# A nanobody against a DksA/TraR zinc finger protein

The target is the zinc finger DksA/TraR C4-type domain-containing protein from Candidatus Vogelbacteria.

Target sequence: MDTVKYQAKLEEEKVRLTEELEAIAEHRPEVPGDWQAKPESSDLSTRDDVAEKFEELEERRATEHTLENRLKEVTNALAKIKAGTFGLCEVGNEPIEEDRLAANPAARTCKAHLEDLNGNR

Starting nanobody, numbered sequentially along the chain: QVQLVESGGGLVQPRGSLRLSCAASGFTSSIFVVSWYRQAPGKEREMVSTIFVDSGFTNYSDSVKGRFTISRDNAKNTVYLHMNSLKPEDTAVYYCNADALFGSPWGQGTQVTVSS

Here is the predicted structure of the unmutated complex.
């Protein structure tokens, strides 16, 4: 299989995903702020602030998880190119459908085995 | 940061066996793929075998199929290359390589010499 075109697309996507993940990590404050500077009561504005902060953390974790999963898939596909196995289903070692690879160069399985990697933990 | 250390190389007789180890340390949960490569004097580095961590999918170059087996110890962050039926043509420095979230580090290499 001619992998040159797919490799270029995958490498470009890897760069973008890496930059996005690094930006998220640089903007994640983990050091406690001035919330411990004085005793605080559990008033309504404090509860609203805490709830909003948890929601932001959940959204950021979801975005990070999605990007990491995609980066894992892209890196896996680049590793398959290096290993000479690009385009092979990881479950059955059969060819992945060409239309599936054209739509997603990081596809790991053929259409018949879409869920097997998720189910084989 | 991931670091890799190969071990287990040495001098072996033809048709002998050897087990190479690739021990990973650091941020090892970020590793997706571990591969063995080899480089003989005056030749290009070539892929020998690959293992994909989460699927367990493995691949081998044609020159080693049926003789070499790659495996991973889930608990020890270590990948092995079990080499059987060794030939003088297998003489090379063997390197492991990991593909991880933020890099593709190499080990330092371990020499395998099969006497002719």
């Amino acid at each position: 299989m001619d992998t040159v075109k797919y490799q270029a697309k995958l490498e470009e996507e890897k760069v973008r995903l890496t930059e996005e993940l690094e930006a998220i990590a640089e903007h994640r404050p983990e050091v406690p702020g001035d919330w411990q500077a004085k005793p605080e009561s559990s008033d309504l504005s404090t509860r609203d602030d805490v709830a909003e902060k948890f929601e932001e953390l959940e959204e950021r974790r979801a975005t990070e998880h999605t990007l990491e999963n995609r980066l894992k898939e892209v890196t896996n596909a680049l590793a398959k190119i290096k290993a000479g196995t690009f385009g092979l289903c990881e479950v059955g070692n059969e060819p992945i459908e060409e239309d599936r690879l054209a739509a997603n160069p990081a596809a790991r399985t053929c259409k018949a085995h879409l869920e097997d990697l998720n189910g084989n933990r | 940061q991931v670091q890799l250390v190969e071990s287990g190389g040495g001098l072996v007789q033809p048709r002998g066996s050897l087990r190479l180890s690739c021990a990973a340390s650091g941020f090892t949960s970020s590793i997706f793929v571990v591969s063995w490569y080899r480089q003989a004097p005056g030749k290009e580095r070539e892929m020998v075998s690959t293992i994909f961590v989460d699927s367990g999918f493995t691949n081998y170059s044609d020159s080693v199929k049926g003789r070499f087996t790659i495996s991973r110890d889930n608990a020890k962050n270590t990948v092995y290359l079990h080499m059987n039926s060794l030939k003088p043509e297998d003489t090379a420095v063997y390197y492991c390589n990991a593909d991880a979230l933020f890099g593709s580090p190499w080990g330092q290499g371990t020499q395998v010499t099969v006497s002719s």

Nothing here is measured in the laboratory: the structures are computed, and each effect is judged by how a model rates the predicted interface.

## The CDR2 flank and the rim of CDR1

The first variant, N59R, scores below the starting design. In the binder's CDR2, N59 hydrogen-bonds to the backbone of target A83 and rests against T85. With arginine there, the model cannot place the nanobody with confidence. A long, charged side chain probably fits poorly so close to the target's backbone. The starting design remains the parent sequence, the best so far and the basis for the next variant.

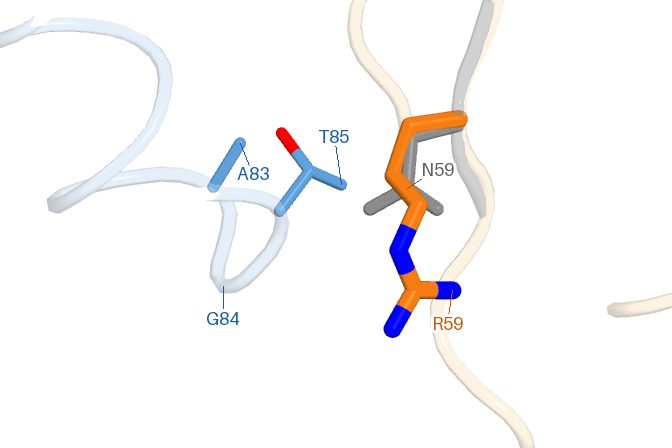
N59R laid onto the parent's pose near target A83, G84 and T85, with the old side chain gray, the new one orange and target residues blue. In every panel, a dashed line is a polar contact in that particular model; some don't hold up in repeat predictions, and the text doesn't count them.

S30R, in CDR1, brings a large predicted gain. The serine makes no consistent contact, whereas the arginine just reaches target E68. Elsewhere, binder V33 now meets target N76, and binder S55 settles against target E90. Attraction to the glutamate may help seat the nanobody, although so light a touch does not fully explain the size of the effect. S30R joins the parent sequence.

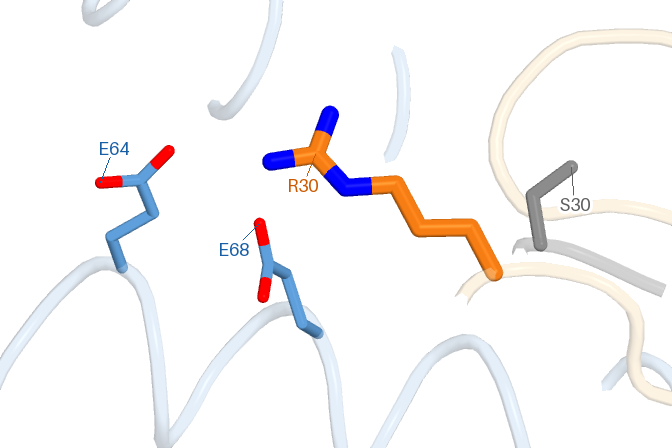
S30R beside target E64 and E68.

R30S/V34M/L101P scores far below the parent sequence. Restoring serine removes the touch on target E68, and binder V33 loses target N76. In CDR3, L101 lies against target E68 and L71, but proline keeps only L71. Binder position 34 has no stable contact with either side chain. Undoing the previous gain is a likely contributor, though the other substitutions may add to the loss.

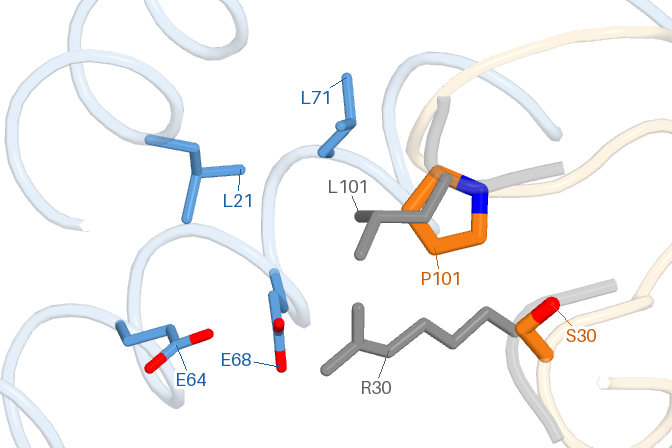
L101P and R30S with target L21, E64, E68 and L71.

## CDR2 between the target's helix and loops

With F52D, the nanobody is less likely to bind, by the model. The CDR2 phenylalanine covers target N76, A79, K80 and E90. Aspartate instead hydrogen-bonds to N76 and forms a salt bridge with target R108, and the pose shifts. Binder Y37 and M47 reach target K82, but binder D54 loses its own bridge to R108 and binder V33 leaves target A79. The new polar contacts apparently do not repay the lost nonpolar cover.

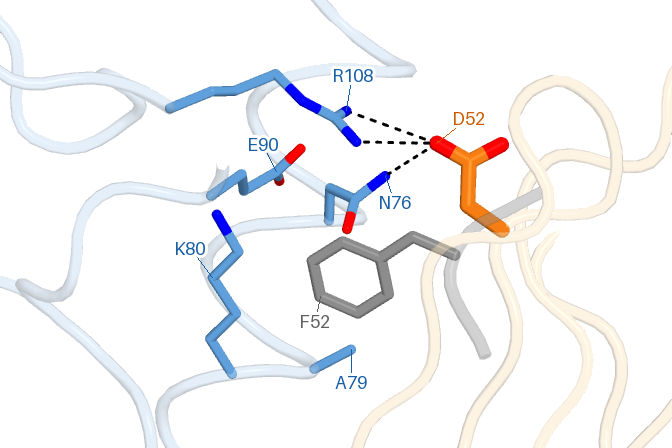
F52D among target N76, A79, K80, E90 and R108.

A large predicted loss follows V33W/D54R/F57K. In the parent sequence, V33 sits against target N76 and A79, D54 forms salt bridges with target K72 and R108, and F57 lies across target K80, T85 and E90. The variant has no reliable placement. Tryptophan may crowd the helix, and the new positive charges may be repelled by these basic target residues, but their effects cannot be separated.

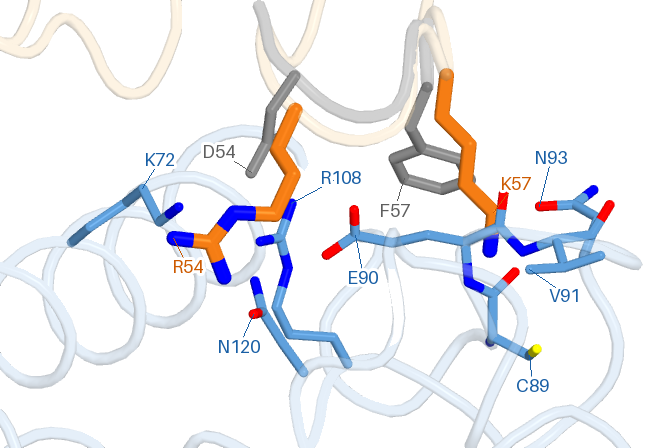
D54R and F57K laid onto the parent's pose near target K72, E90, N93 and R108.

D54S/F102Y also scores far below the parent sequence. Serine replaces the salt bridges of binder D54 with a hydrogen bond to target R108. In CDR3, F102 contacts target T18 and L21, while tyrosine retains only L21. The pose moves, and binder V33 loses target N76. Removing the charge ends an unfavorable approach to target E90, but the pairing with K72 and R108 may be worth more.

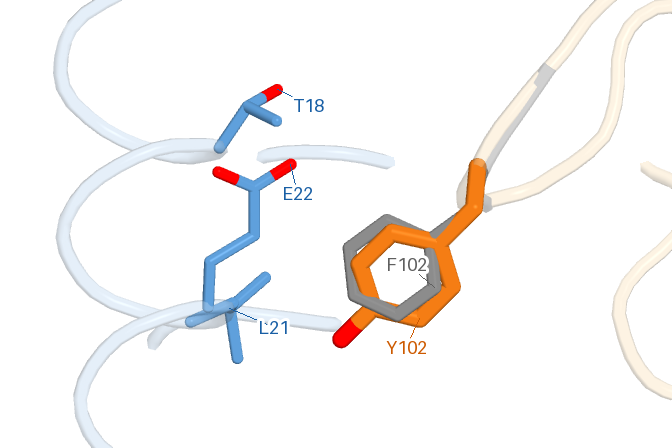
F102Y beside target T18, L21 and E22.

F52Y/D54Y/F102I is far less likely to bind, by the model, which finds no dependable arrangement for the complex. The variant adds a hydroxyl to the binder ring covering target N76 and A79, exchanges the acid facing target K72 and R108 for a bulky neutral ring, and changes the side chain against target T18 and L21. Lost charge pairing and crowding in CDR2 are both plausible causes.

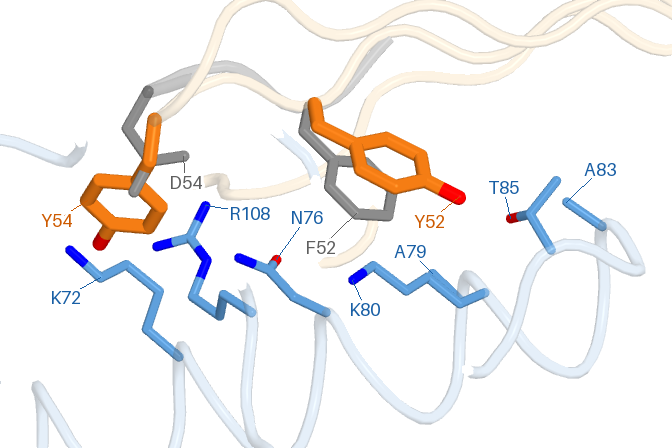
F52Y and D54Y laid onto the parent's pose near target K72, N76, A79, K80 and R108.

## Nonpolar side chains along the helix

For F32L/F57P, the result is a large predicted loss. Binder F32, in CDR1, rests on target K72 and T75, while binder F57 spans target K80, T85 and E90. Aromatic rings offer broad surfaces to threonine methyl groups and the hydrocarbon stems of lysines. Both rings go at once, proline also constrains the CDR2 backbone, and the resulting pose is uncertain.

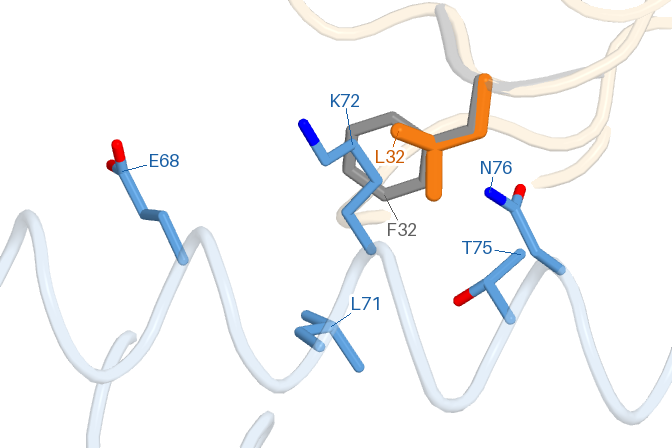
F32L laid onto the parent's pose beside target L71, K72, T75 and N76.

F32P/N59R/D99G scores far below the parent sequence and yields no trustworthy complex. It removes the binder's ring from target K72 and T75, along with the CDR3 aspartate that touches target T75 and forms a salt bridge with K82. It also repeats N59R, already unfavorable alone in the starting design, so the loss cannot be assigned to proline or glycine in particular.

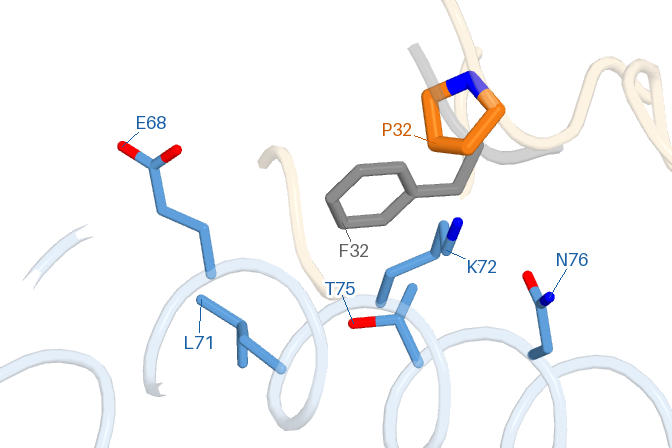
F32P laid onto the parent's pose beside target L71, K72, T75 and N76.

F52L/L101I scores above the parent sequence. Binder L52 keeps the contacts with target N76 and E90 while giving up A79 and K80. Binder I101 retains target E68 and trades L71 for L21. Binder R30 now lies more fully against target E68 and binder D54 against target K72, although binder N59 loses a hydrogen bond to target T85. A smaller nonpolar residue at 52 may let its neighbors settle, but neither substitution is tested alone. Both are carried forward.

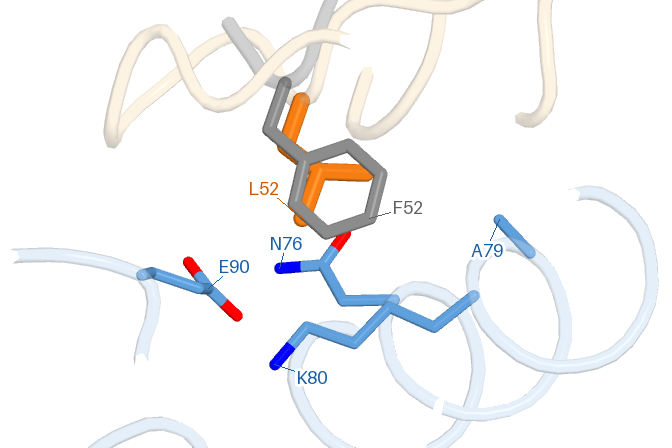
F52L with target N76, A79, K80 and E90.

F32Y/F102L produces a large predicted loss. In the new parent sequence, F32 lies against target L71, K72 and T75, and F102 against target L21 and E22. Both substitutions look conservative, yet the model no longer settles on a binding mode. The tyrosine hydroxyl may be hard to accommodate against the helix, though a contribution from the leucine cannot be excluded.

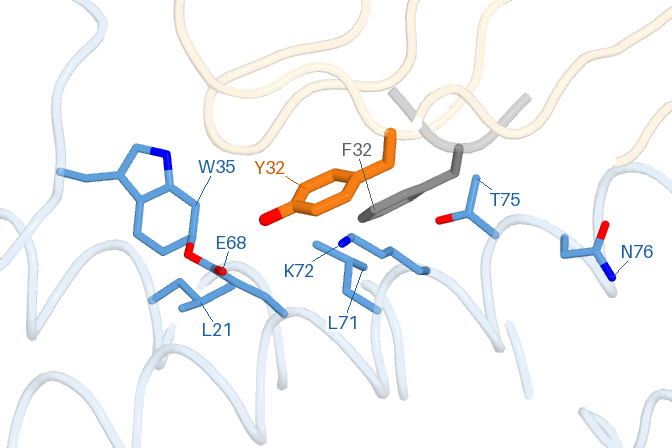
F32Y with target L21, W35, L71, K72 and T75.

## Charged contacts and their neighbors

D99E scores about level with the parent sequence, which is retained. Binder D99 at this stage contacts only target T75. The longer glutamate keeps that contact and forms salt bridges with target K14 and K82, while binder R30 loses its hold on target E68. That loss may offset the bridges, or pairing with flexible lysines may simply add little.

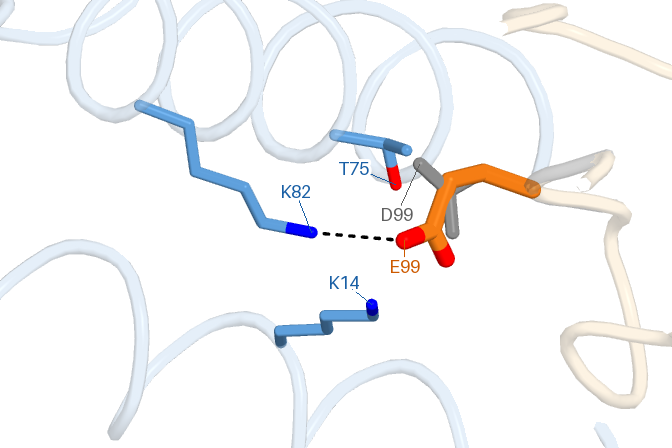
D99E with target K14, T75 and K82.

By the model, F32L/D54N is far less likely to bind, and its position on the target is unresolved. Leucine reduces the binder surface available to target L71, K72 and T75. Asparagine preserves the approximate shape of binder D54 but lacks the charge for salt bridges with target K72 and R108. Both parent residues lean on K72, so the variant may weaken that patch from either side.

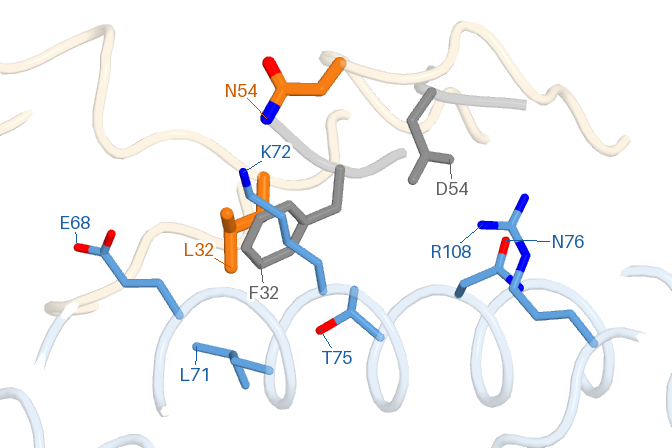
F32L and D54N with target L71, K72, T75, N76 and R108.

V33F/F102M likewise gives a large predicted loss, with no credible pose. Binder V33 meets target A79, and a close approach to an alanine on a helix probably leaves little room for a ring. That reading also fits the earlier variant with tryptophan here. Methionine simultaneously replaces the binder's ring against target L21 and E22, so the explanation remains tentative.

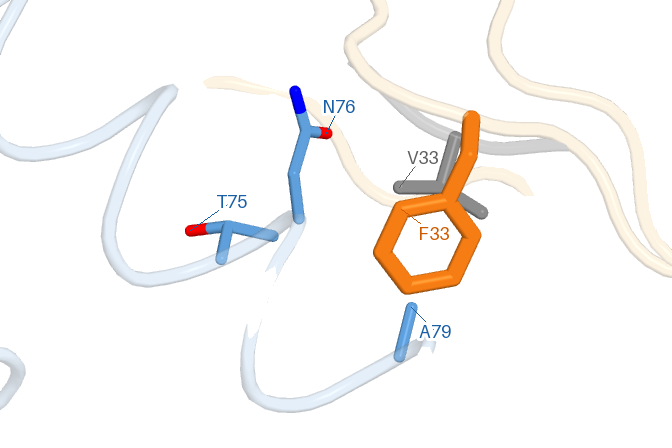
V33F laid onto the parent's pose beside target T75, N76 and A79.

L52E/D54Q scores far below the parent sequence and cannot be placed reliably. The variant in effect moves a negative charge within CDR2. It leaves position 54, where it pairs with target K72 and R108, for position 52, where leucine touches target N76 and the acidic E90. Repulsion from E90 and the loss of established salt bridges could both contribute.

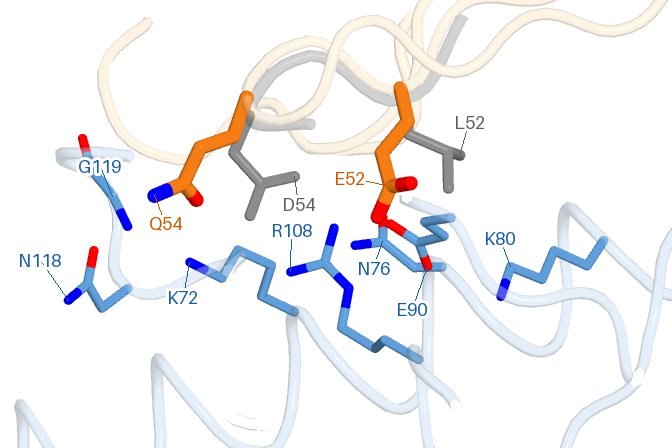
D54Q and L52E laid onto the parent's pose near target K72, N76, E90 and R108.

A large predicted loss accompanies V33G/D54E. Glycine only grazes target A79, and glutamate keeps the salt bridge to target R108 but not to K72. As the pose shifts, binder T50 meets target K82 and A83, while binder R30, F32 and M47 lose target E68, L71 and A83, respectively. Keeping the charge is not sufficient in this variant, perhaps because the acid's reach or the valine's support also matters.

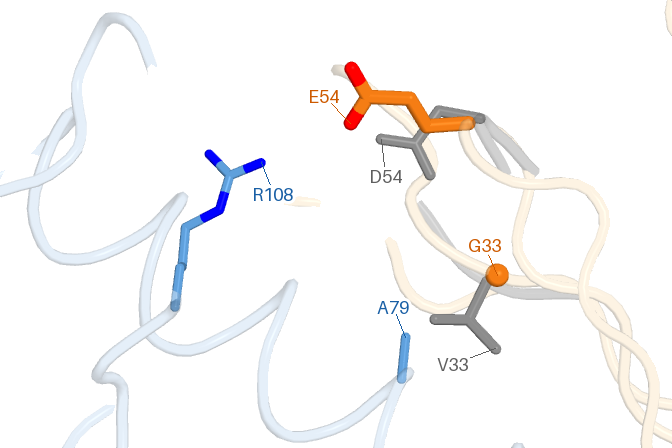
D54E and V33G with target A79 and R108, the parent binder laid onto the variant's pose.

## CDR3 and the contacts around target T85 and E90

N59G/I101T/F102E is more likely to bind, by the model. Glycine only brushes target A83 and T85, where asparagine sat more closely. Threonine keeps target E68 but releases L21, and glutamate makes no lasting contact where phenylalanine touched target L21 and E22. Meanwhile binder V33 gains target T75, and binder R30 exchanges target E68 for a hydrogen bond to N69, despite nearing the positive K72. Trimming the edges may let CDR1 sit better, although no single substitution can be credited. All three enter the parent sequence.

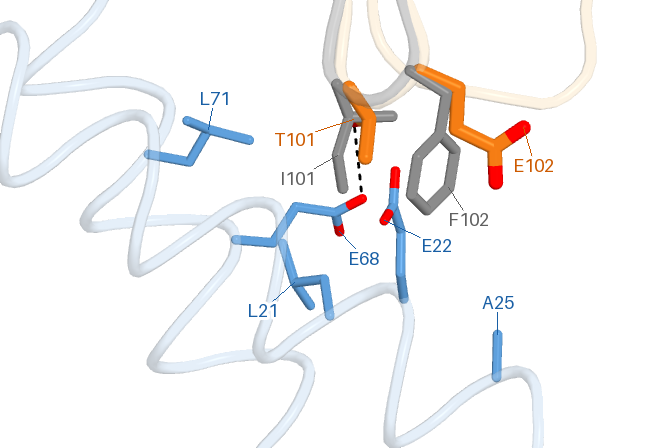
I101T and F102E with target L21, E22, A25, E68 and L71.

F57L/D99G scores far below this parent sequence, leaving the pose in doubt. Leucine is nonpolar but lacks the flat face that binder F57 presents to target K80, T85 and E90. Glycine removes the side chain touching target T75 and may make CDR3 more flexible. Either change could account for the result.

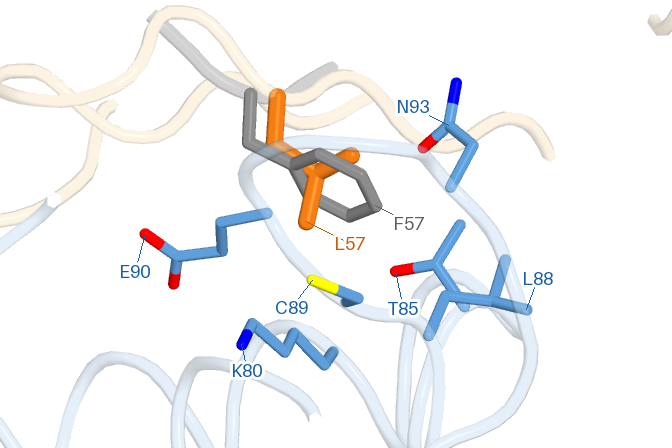
F57L among target K80, T85, L88, C89, E90 and N93.

F32L/S55R brings a large predicted loss and no convincing placement. Leucine again replaces the binder's ring against target L71, K72 and T75. Binder S55 sits against target E90 and hydrogen-bonds to it. Arginine could in principle pair with that glutamate, but may be too long for a site that serine already reaches. Because F32L appears in other large losses, the arginine's own effect is unclear.

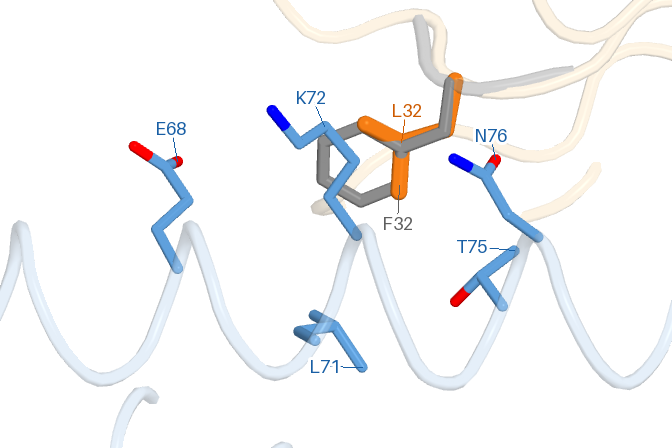
F32L laid onto the parent's pose beside target E68, L71, K72, T75 and N76.

## What the target asks of a binder

The best design carries S30R/F52L/N59G/L101T/F102E. It scores far above the starting nanobody, and its interface is predicted with confidence.

Final sequence: QVQLVESGGGLVQPRGSLRLSCAASGFTSRIFVVSWYRQAPGKEREMVSTILVDSGFTGYSDSVKGRFTISRDNAKNTVYLHMNSLKPEDTAVYYCNADATEGSPWGQGTQVTVSS

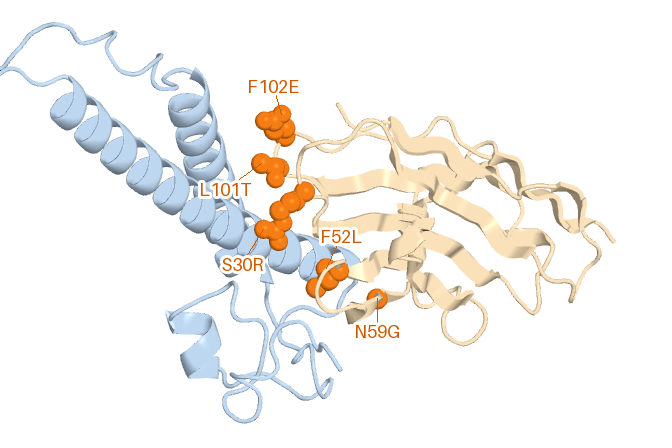
The final complex, with the target pale blue, the binder pale orange and the side chains that differ from the start as orange spheres.

The predictions favor close nonpolar cover of the target's helical surface. Binder F32 lies on target L71, K72 and T75, the compact V33 on T75, N76 and A79, and framework M47 on A83. Toward the target's loops, the favored CDR2 has leucine at 52 against target N76 and E90, aspartate at 54 pairing with K72 and R108, a small hydrogen-bond donor at 55 for E90, and phenylalanine at 57 across K80, T85 and E90. Every variant replacing binder F32, V33, D54, S55 or F57 scores far lower, though always with another substitution present.

At the rim, arginine at binder position 30, near target E68 and N69, is the only substitution with a predicted gain of its own. Aspartate and glutamate serve about equally at binder position 99, beside target T75. Glycine at 59, threonine at 101 and glutamate at 102 are favored as a group, so nonpolar contact with target L21 appears dispensable.

The predictions argue against arginine at binder position 59 and acids at 52 and, less directly, against large rings at 33 or removal of the charge at 54. They favor preserving the fit along the helix over adding salt bridges that disturb it.